# Antibody Fv designs against a Coccomyxa viridis cap-binding protein

The target is an mRNA cap-binding protein from Coccomyxa viridis, possibly a single domain of it.

Target sequence: MFFVMKEGILPMYEDEKNLNGGIWSFRVHRRRLQDTWNDLLLSLIGSTVYPDAAAVNGVSINPNTSVVKVWLQKCPEDPSRCEITDSIPNLLPGKAIFLRTRNGT

Starting Fv: VH: EVQLQESGPSLVKPSQTLSLTCSVTGDTDDIDLVSWIRKFPGNKLEYMGYIDYKDKTKYHPSLKSRISITRDTSKNQHYLQLSSVTTEDTATYYCANEALDYWGEGTLVTVSA VL: DIVLTQSPATLSVTPGDSVSLSCRASQSVEFDLHWYQQKSHESPRLLIKYVMFLESGIPSRFSGSGSGTDFTLSINSVETEDFGMYFCQQEHGFPQTFGGGTKLEIK

Modelled complex:
Amino acid sequence: MFFVMKEGILPMYEDEKNLNGGIWSFRVHRRRLQDTWNDLLLSLIGSTVYPDAAAVNGVSINPNTSVVKVWLQKCPEDPSRCEITDSIPNLLPGKAIFLRTRNGT
Amino acid sequence: EVQLQESGPSLVKPSQTLSLTCSVTGDTDDIDLVSWIRKFPGNKLEYMGYIDYKDKTKYHPSLKSRISITRDTSKNQHYLQLSSVTTEDTATYYCANEALDYWGEGTLVTVSA
Amino acid sequence: DIVLTQSPATLSVTPGDSVSLSCRASQSVEFDLHWYQQKSHESPRLLIKYVMFLESGIPSRFSGSGSGTDFTLSINSVETEDFGMYFCQQEHGFPQTFGGGTKLEIK
Repeated sequence: MFFVMKEGILPMYEDEKNLNGGIWSFRVHRRRLQDTWNDLLLSLIGSTVYPDAAAVNGVSINPNTSVVKVWLQKCPEDPSRCEITDSIPNLLPGKAIFLRTRNGT
Repeated sequence: EVQLQESGPSLVKPSQTLSLTCSVTGDTDDIDLVSWIRKFPGNKLEYMGYIDYKDKTKYHPSLKSRISITRDTSKNQHYLQLSSVTTEDTATYYCANEALDYWGEGTLVTVSA
Repeated sequence: DIVLTQSPATLSVTPGDSVSLSCRASQSVEFDLHWYQQKSHESPRLLIKYVMFLESGIPSRFSGSGSGTDFTLSINSVETEDFGMYFCQQEHGFPQTFGGGTKLEIK
């Protein structure tokens, strides 16, 4: 697993700074995984991943499962609508799953 | 929109090599990885390993010395070989996609003298 | 390997009962836990992915909950087509592993 997180935050559900938030999880095509990761990192640096850039704790990737995660410090107002940027090919908001870190959601 | 079908012999003698074929039809361009899974008598499921679109393989540690997974993209076929089989390899063998949401019908392989 | 322990091994119920099936992992699998149904002479069928998200075509009487090491599959008002085997599966670590299964049978 590879990750880029705010200083002092781990890509873990148990991390105190992740407890009140959640994760936007994307299964992406394996052949496009590296390009998707590179684009996501560029968007993270440019603060364009999510409308509330301060809410993003970081991003992670599992190359064994081809899953990309965007870690949020707080839950979105409407978790049925993914507001993660739609400008990254293969990172499809309509197929994303939101997972709350608190209470096993 | 993806179908998988296993084929091969249903009876294999101990010490021989079990060889199975997985034929993939439908939206084959969406298949980045094919997995092999087997179900033993008594309902125990075991993930055996995979081959991806770059021919990278990963195998269950207990099978690593005996297993080979290969593919032929021109035929949309994937192959499982398991060498030096014993009666403990008797199982129903399945192929599946990466997400394990599309499975073949399974094929029962009995290893018997 | 991550061991998944399912309980009970067998659950005998009358149609219309509501039931819960347990799956426990030997270490945290976070939300990387899925549920399958397998009826006699059929392939496994994915019911629920990532703990709680129903696959397309799965009836709303099925639901899932849990995180980390403790997970539950619930069926509200069991129907006759629900009898069969239920497996949990983790994809957090390699190899992916399955639970030993719970048989749901008519009382």

The site spans a strand surface bearing Arg27, Lys69, Ile97 and Leu99, the helical residues Arg30 and Arg31, and neighboring loops. Binder residues carry H: for the heavy chain or L: for the light, target residues have no prefix, and numbering runs sequentially along each chain. All structures and outcomes here are computed predictions, not measurements. Each design modifies the baseline, the best sequence up to that point.

## 1. L:F53H + L:H92F

L:Phe53 in CDR-L2 lies against Ile97 and Leu99, while L:His92 in CDR-L3 grazes Asn62. The predicted affinity conferred by the pair far exceeds that of the starting Fv, making this the baseline.

L:His53 keeps Ile97 and hydrogen-bonds to the Phe98 backbone, and L:Phe92 packs against Met1. Either the added polar bond or the new nonpolar contact could explain the gain.

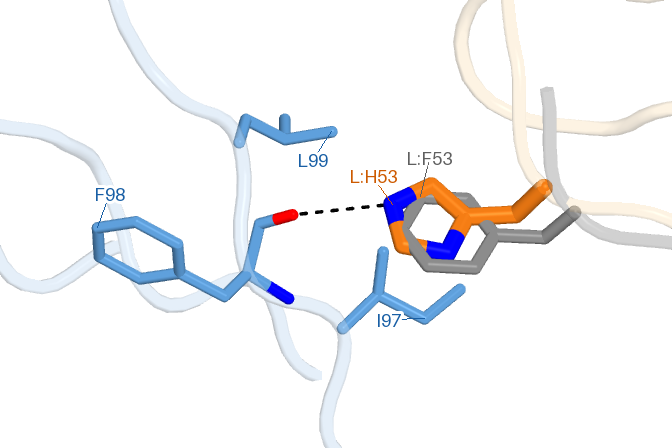
L:F53H beside Ile97, Phe98 and Leu99, with the old side chain gray, the new one orange and target residues blue. These views use one predicted model apiece and draw its polar contacts as dashes; some don't hold up in repeat predictions, and the text doesn't count them.

## 2. H:D30N + H:E98D + L:K49R

H:Asp30 brushes His29, and framework L:Lys49 rests on Ile97. H:Glu98 in CDR-H3 forms a salt bridge with Arg30, hydrogen-bonds to Ser66 and contacts Thr65. This design should bind less avidly than the baseline and is dropped.

H:Asn30 packs on His29, but H:Asp98 loses the glutamate's contacts, probably for lack of reach. L:Arg49 also brings positive charge close to Arg27.

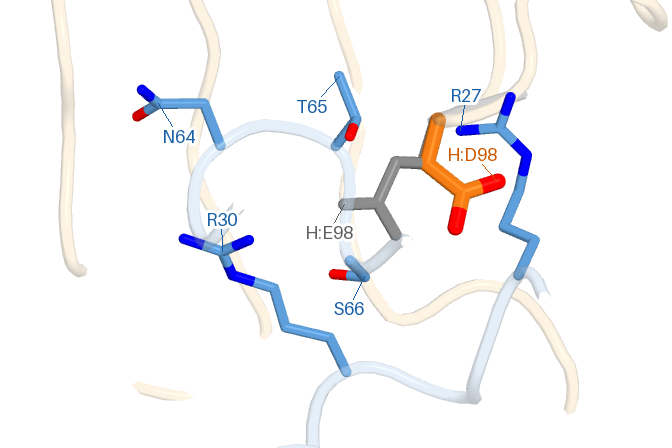
H:E98D among Arg27, Arg30, Thr65 and Ser66.

## 3. H:Y50A + H:E98I

H:Tyr50 in CDR-H2 hydrogen-bonds to Arg30 and Asn64, while H:Glu98 engages Arg30, Thr65 and Ser66. Together the substitutions are predicted to impair binding severely, so the baseline stands.

H:Ala50 has no lasting contact, and H:Ile98 only skims the site. Isoleucine cannot offset the charge of Arg30, a plausible cause, though the two effects are not separated.

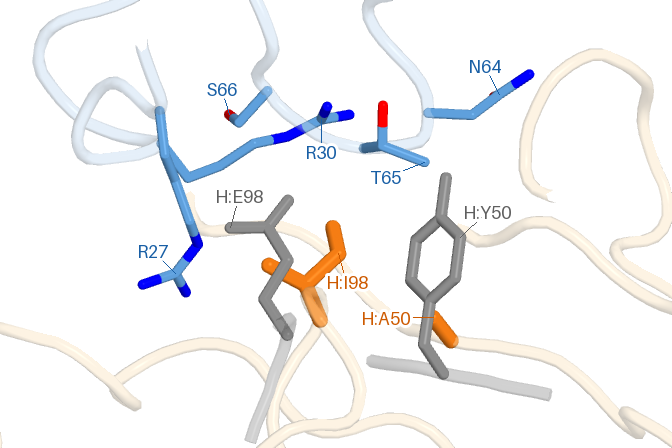
H:E98I and H:Y50A near Arg30, Asn64, Thr65 and Ser66.

## 4. L:E30M

L:Glu30 in CDR-L1 touches Tyr13 and forms a salt bridge with Lys69. With L:E30M, the modelled interaction is reinforced, and the substitution joins the baseline.

L:Met30 gives up the salt bridge and packs against Tyr13 and Trp71. A flexible, nonpolar side chain appears to suit this aromatic patch better than a carboxylate, which is costly to strip of water.

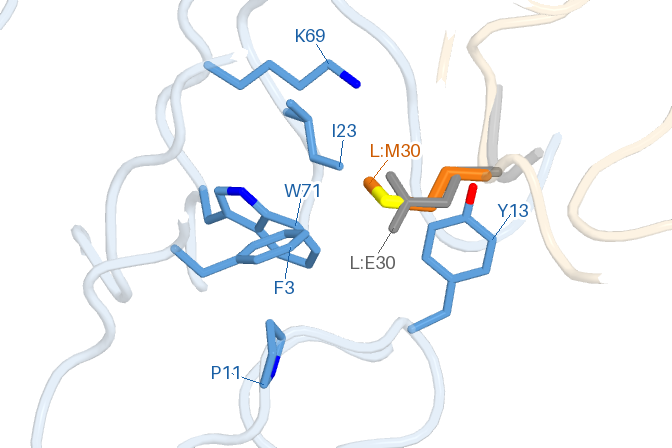
L:E30M with Tyr13, Lys69 and Trp71.

## 5. H:T28I + L:M52N

H:Thr28 in CDR-H1 has no persistent target contact, and L:Met52 in CDR-L2 grazes Asn103. The predicted interface after these substitutions is about as stable as before, and neither is kept.

H:Ile28 stays clear of the target, and L:Asn52 just reaches Leu99. Both positions seem too peripheral for these changes to matter.

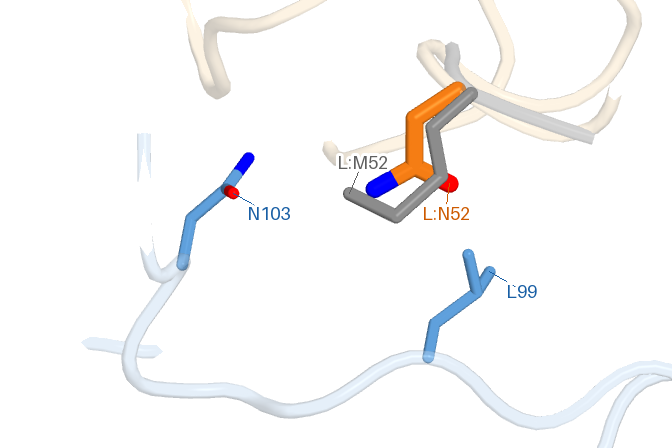
L:M52N near Leu99 and Asn103.

## 6. H:L33R + H:E98F

H:Leu33 in CDR-H1 packs against Arg30, the salt-bridge partner of H:Glu98. When both substitutions go in, predicted affinity falls sharply, and the baseline is unchanged.

H:Arg33 hydrogen-bonds to Ser66 and the backbone of Asn64 and Thr65, while H:Phe98 retains only Thr65. H:Asp32 also loses its salt bridge to Arg31. Placing a cation beside Arg30 while removing its counter-charge likely outweighs the new bonds.

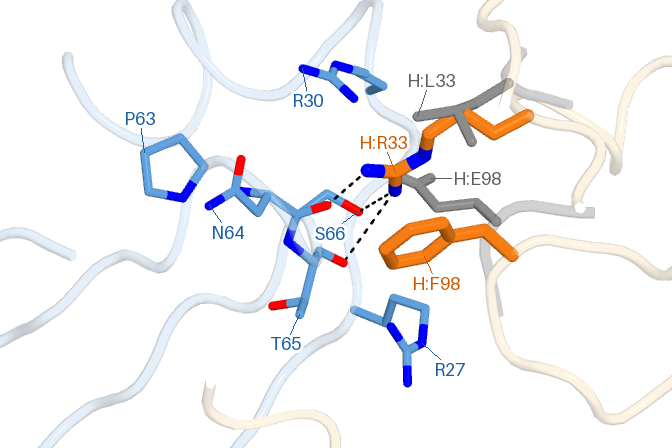
H:L33R and H:E98F around Arg30, Asn64, Thr65 and Ser66.

## 7. H:L33I + H:E98K + L:F92Y

H:Leu33 and H:Glu98 both meet Arg30. L:Phe92 contacts Met1 and bonds to Asn62 through its backbone. The computed affinity of this combination trails that of the baseline, so it is set aside.

H:Ile33 and L:Tyr92 preserve their predecessors' contacts. H:Lys98 instead lies along Arg27 and bonds to the Val28 backbone. Its salt bridge to Arg30 is gone, as is that between H:Asp32 and Arg31, pointing to the charge reversal as the likeliest cause.

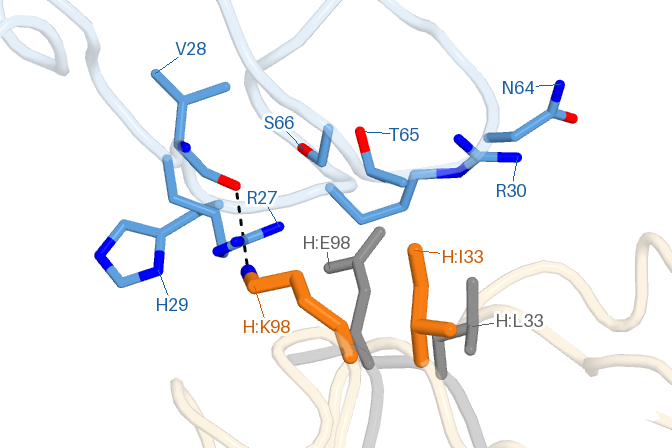
H:E98K and H:L33I with Arg27, Val28 and Arg30.

## 8. L:F31Y + L:K49A + L:E91S

L:Phe31 in CDR-L1 rests on Leu99 and Thr101, and L:Lys49 on Ile97. L:Glu91 in CDR-L3 pairs with Arg27 and touches Thr65. This binder is expected to hold the target less avidly than the baseline and is not retained.

L:Tyr31 adds contacts with Tyr13 and Ile23 and a bond to the Thr101 backbone. However, L:Ala49 loses Ile97, and L:Ser91 keeps only a backbone bond to Asn62. Those losses may mask any benefit from the tyrosine.

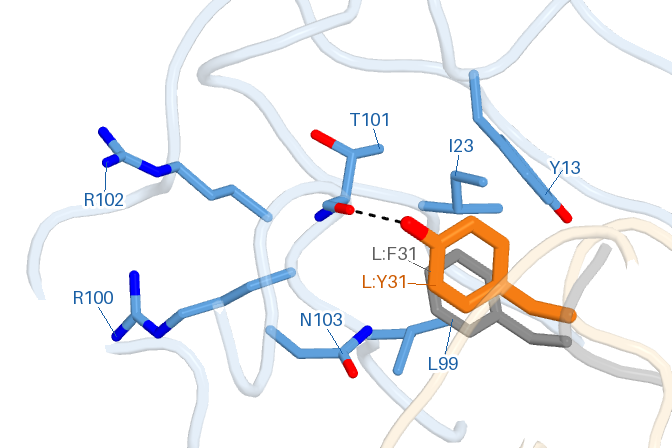
L:F31Y among Tyr13, Ile23, Leu99 and Thr101.

## 9. H:Y50P + H:K56D + L:Y50L

H:Tyr50 hydrogen-bonds to Arg30 and Asn64, and H:Lys56, also in CDR-H2, sits near the like-charged Arg30. L:Tyr50 in CDR-L2 bonds to Arg27 and covers Ile97 and Leu99. The trio improves predicted binding, and all three enter the baseline.

Neither H:Pro50 nor H:Asp56 makes steady contact, while L:Leu50 keeps Ile97 and Leu99. Relief of repulsion near Arg30 or a better aliphatic fit could be responsible. The hydrogen bonds of both tyrosines appear dispensable here.

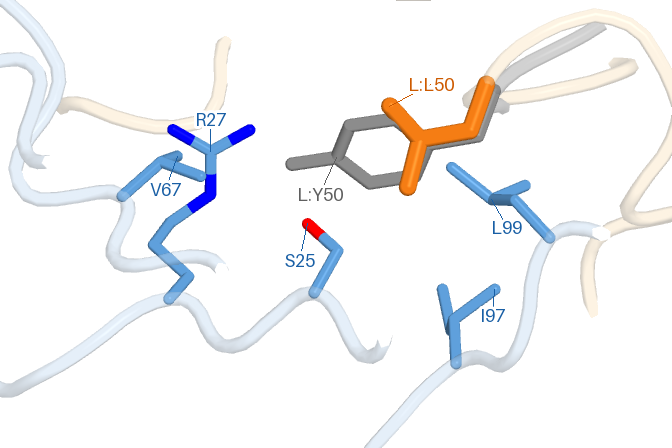
L:Y50L beside Arg27, Ile97 and Leu99.

## 10. H:E98H + L:F31Q + L:F94L

H:Glu98 holds Arg30 and Ser66, and L:Phe94 in CDR-L3 brushes Asn64. L:Phe31 now nestles among Tyr13, Ile23, Leu99, Thr101 and Asn103. These substitutions badly undermine the predicted interaction and are discarded.

No reliable binding pose emerges, so new contacts cannot be read. Losing a charge pair and an extensively packed ring together is a reasonable explanation.

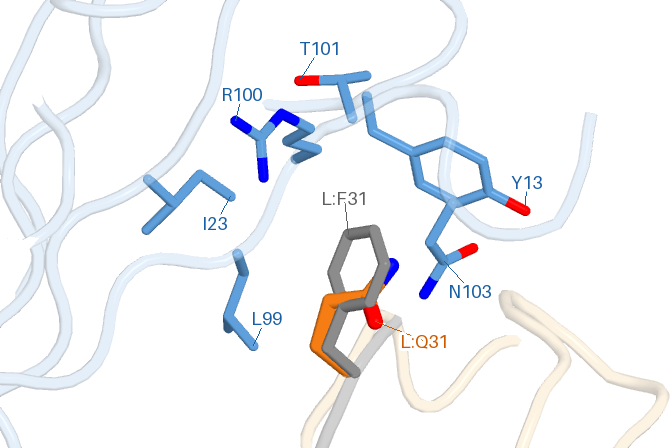
L:F31Q, overlaid on the baseline's pose, near Tyr13, Ile23, Leu99 and Thr101.

## 11. L:L50Y + L:F92H

Both positions revert to their starting residues. L:Leu50 contacts Ile97 and Leu99, and L:Phe92 contacts Met1 and Asn62. The modelled interface is plausibly less stable afterward, so leucine and phenylalanine stay.

The restored residues touch the same partners, so contacts do not explain the decline. It suggests that at least one of L:Y50L and L:H92F is useful, without showing which.

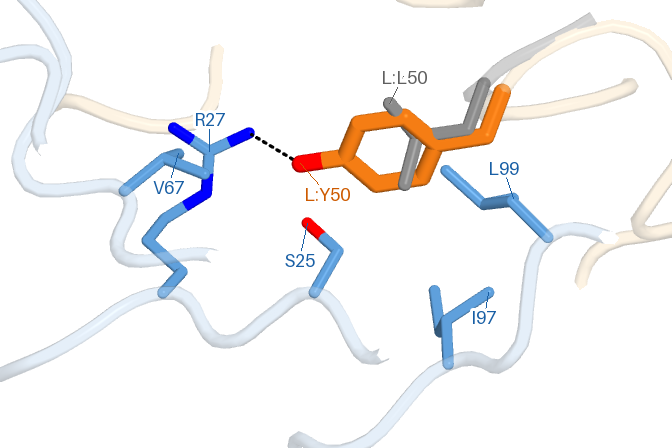
L:L50Y next to Arg27, Ile97 and Leu99.

## 12. H:T28I

H:Thr28, which still has no stable target contact, now changes alone. With isoleucine in its place, predicted affinity holds about level, and the baseline keeps threonine.

H:Ile28 finds no partner either. As in design 5, a more hydrophobic side chain seems to offer nothing this far from the target.

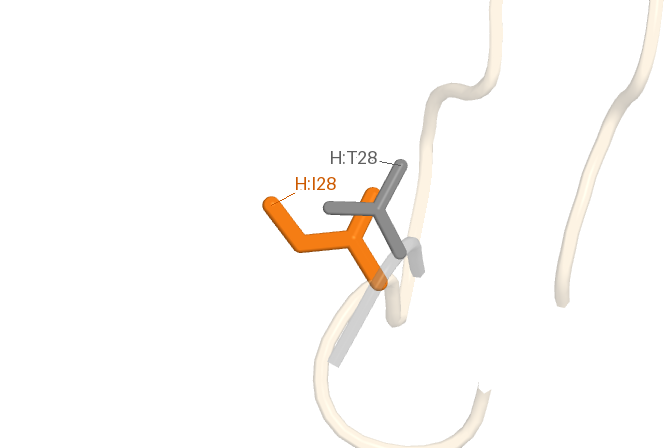
H:T28I, with no target residue near enough to draw.

## 13. L:D32E + L:L50I + L:F92G

L:Asp32 in CDR-L1 forms a salt bridge with Lys69. L:Leu50 lies on Ile97 and Leu99, and L:Phe92 on Met1. The predicted affinity of this set falls far short of the baseline's, and it is dropped.

The complex has no dependable pose. Glycine removes a ring and may loosen CDR-L3, while the longer acid and beta-branched isoleucine may fit poorly, but none can be singled out.

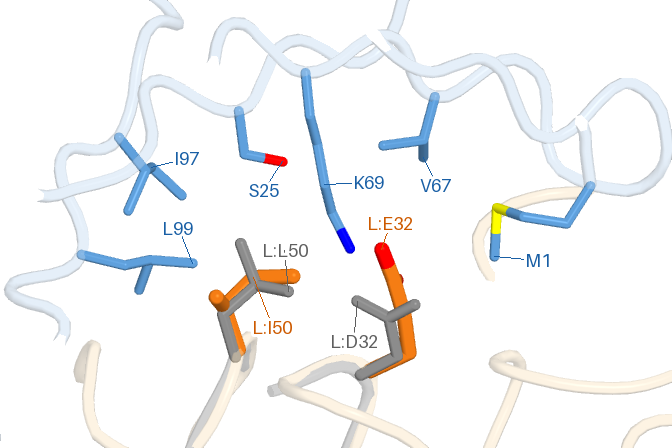
L:L50I and L:D32E, superposed on the baseline's pose, near Lys69, Ile97 and Leu99.

## 14. H:D32W + L:F94A

H:Asp32 in CDR-H1 hydrogen-bonds to the backbone of Arg30 and Arg31 and forms a salt bridge with Arg31. L:Phe94 lightly touches Asn64. The resulting binder should bind far less avidly than the baseline, which remains in place.

H:Trp32 merely packs against Arg31, L:Ala94 meets Asn64, and nearby CDR-H2 contacts rearrange. Tryptophan cannot reproduce the carboxylate's bonds to the helix, which probably accounts for much of the loss.

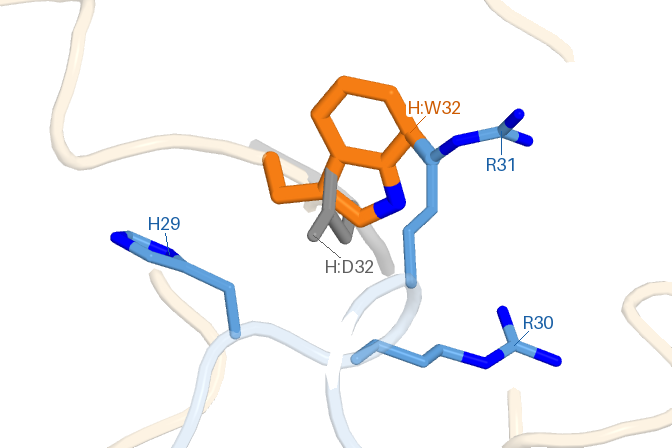
H:D32W beside His29, Arg30 and Arg31.

## 15. H:A99E + L:F31N

H:Ala99 in CDR-H3 packs against Arg27, and L:Phe31 occupies the patch bounded by Tyr13, Ile23 and Leu99. The pair greatly impairs predicted binding and is not carried forward.

The pose shifts. H:Glu99 gains a salt bridge to Arg27, but L:Asn31 moves to Tyr13 and Glu14, and H:Asp32 loses its bonds to the helix backbone. The new ion pair apparently cannot compensate, though either substitution might drive the shift.

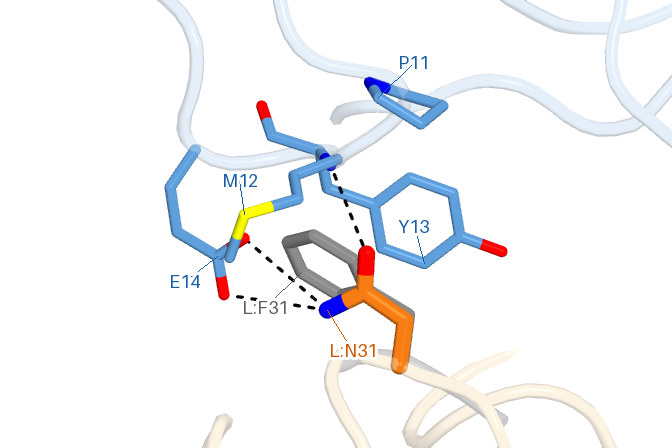
L:F31N near Tyr13 and Glu14, with the old binder laid onto the new pose.

## 16. L:F31R

L:Phe31, in contact with Tyr13, Ile23, Leu99, Thr101 and Asn103, is the only residue changed. Due to L:F31R, the predicted interaction is strongly undermined, and phenylalanine stays.

L:Arg31 keeps Tyr13 and bonds to the backbone of Arg100 and Thr101, but no longer packs against Ile23 or Leu99. This isolated change suggests that nonpolar packing matters more here than added hydrogen bonds, consistent with the glutamine and asparagine designs.

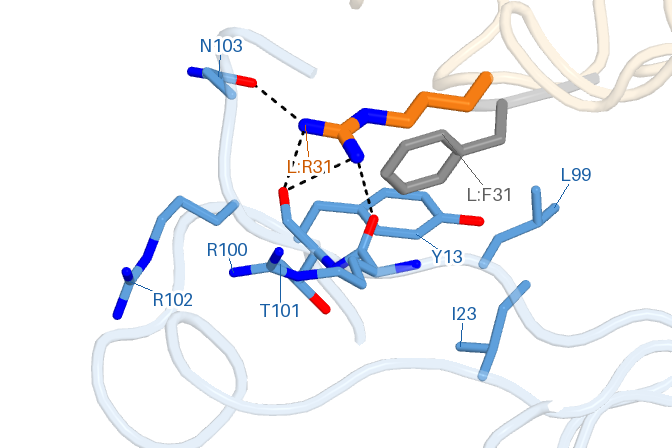
L:F31R with Tyr13, Ile23, Leu99, Arg100 and Thr101.

## The final design

Design 9 is the best overall, carrying H:Y50P + H:K56D + L:E30M + L:Y50L + L:F53H + L:H92F. Its interface is modelled with confidence, and it is predicted to bind far better than the starting Fv.

Final Fv: VH: EVQLQESGPSLVKPSQTLSLTCSVTGDTDDIDLVSWIRKFPGNKLEYMGPIDYKDDTKYHPSLKSRISITRDTSKNQHYLQLSSVTTEDTATYYCANEALDYWGEGTLVTVSA VL: DIVLTQSPATLSVTPGDSVSLSCRASQSVMFDLHWYQQKSHESPRLLIKLVMHLESGIPSRFSGSGSGTDFTLSINSVETEDFGMYFCQQEFGFPQTFGGGTKLEIK

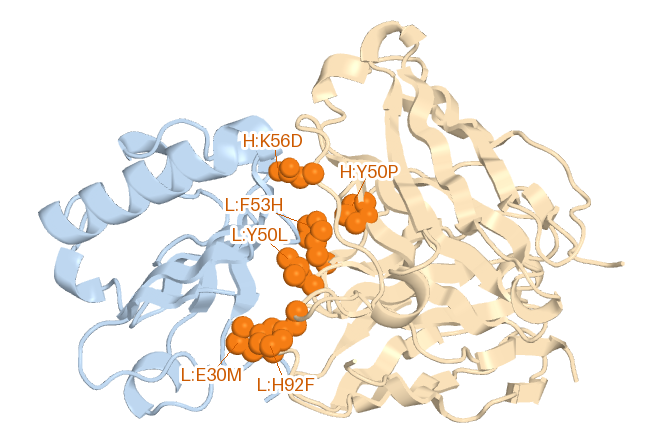
The final complex, with the target pale blue, the binder pale orange and side chains that differ from the start as orange spheres.

## What the target wants

The predictions favor acidic side chains facing the basic residues: H:Asp32 at Arg31, H:Glu98 and H:Asp52 at Arg30, L:Glu91 at Arg27, and L:Asp32 at Lys69. Every design replacing H:Glu98 fares worse, even with aspartate, although each also carries other substitutions.

Across the nonpolar surface, they favor an aromatic ring at L:31 against Tyr13, Ile23 and Leu99, and methionine at L:30 against Trp71. Both preferences rest on single substitutions. L:Leu50 over Ile97 and Leu99, L:His53 beside Ile97, and L:Phe92 on Met1 are supported only in combination, as are H:Pro50 and H:Asp56.

The predictions argue against added positive charge near Arg27 or Arg30, a bulky replacement for H:Asp32, and glutamine, asparagine or arginine at L:31. New hydrogen bonds are no reason to give up the salt bridges to the arginines or the packing of L:Phe31.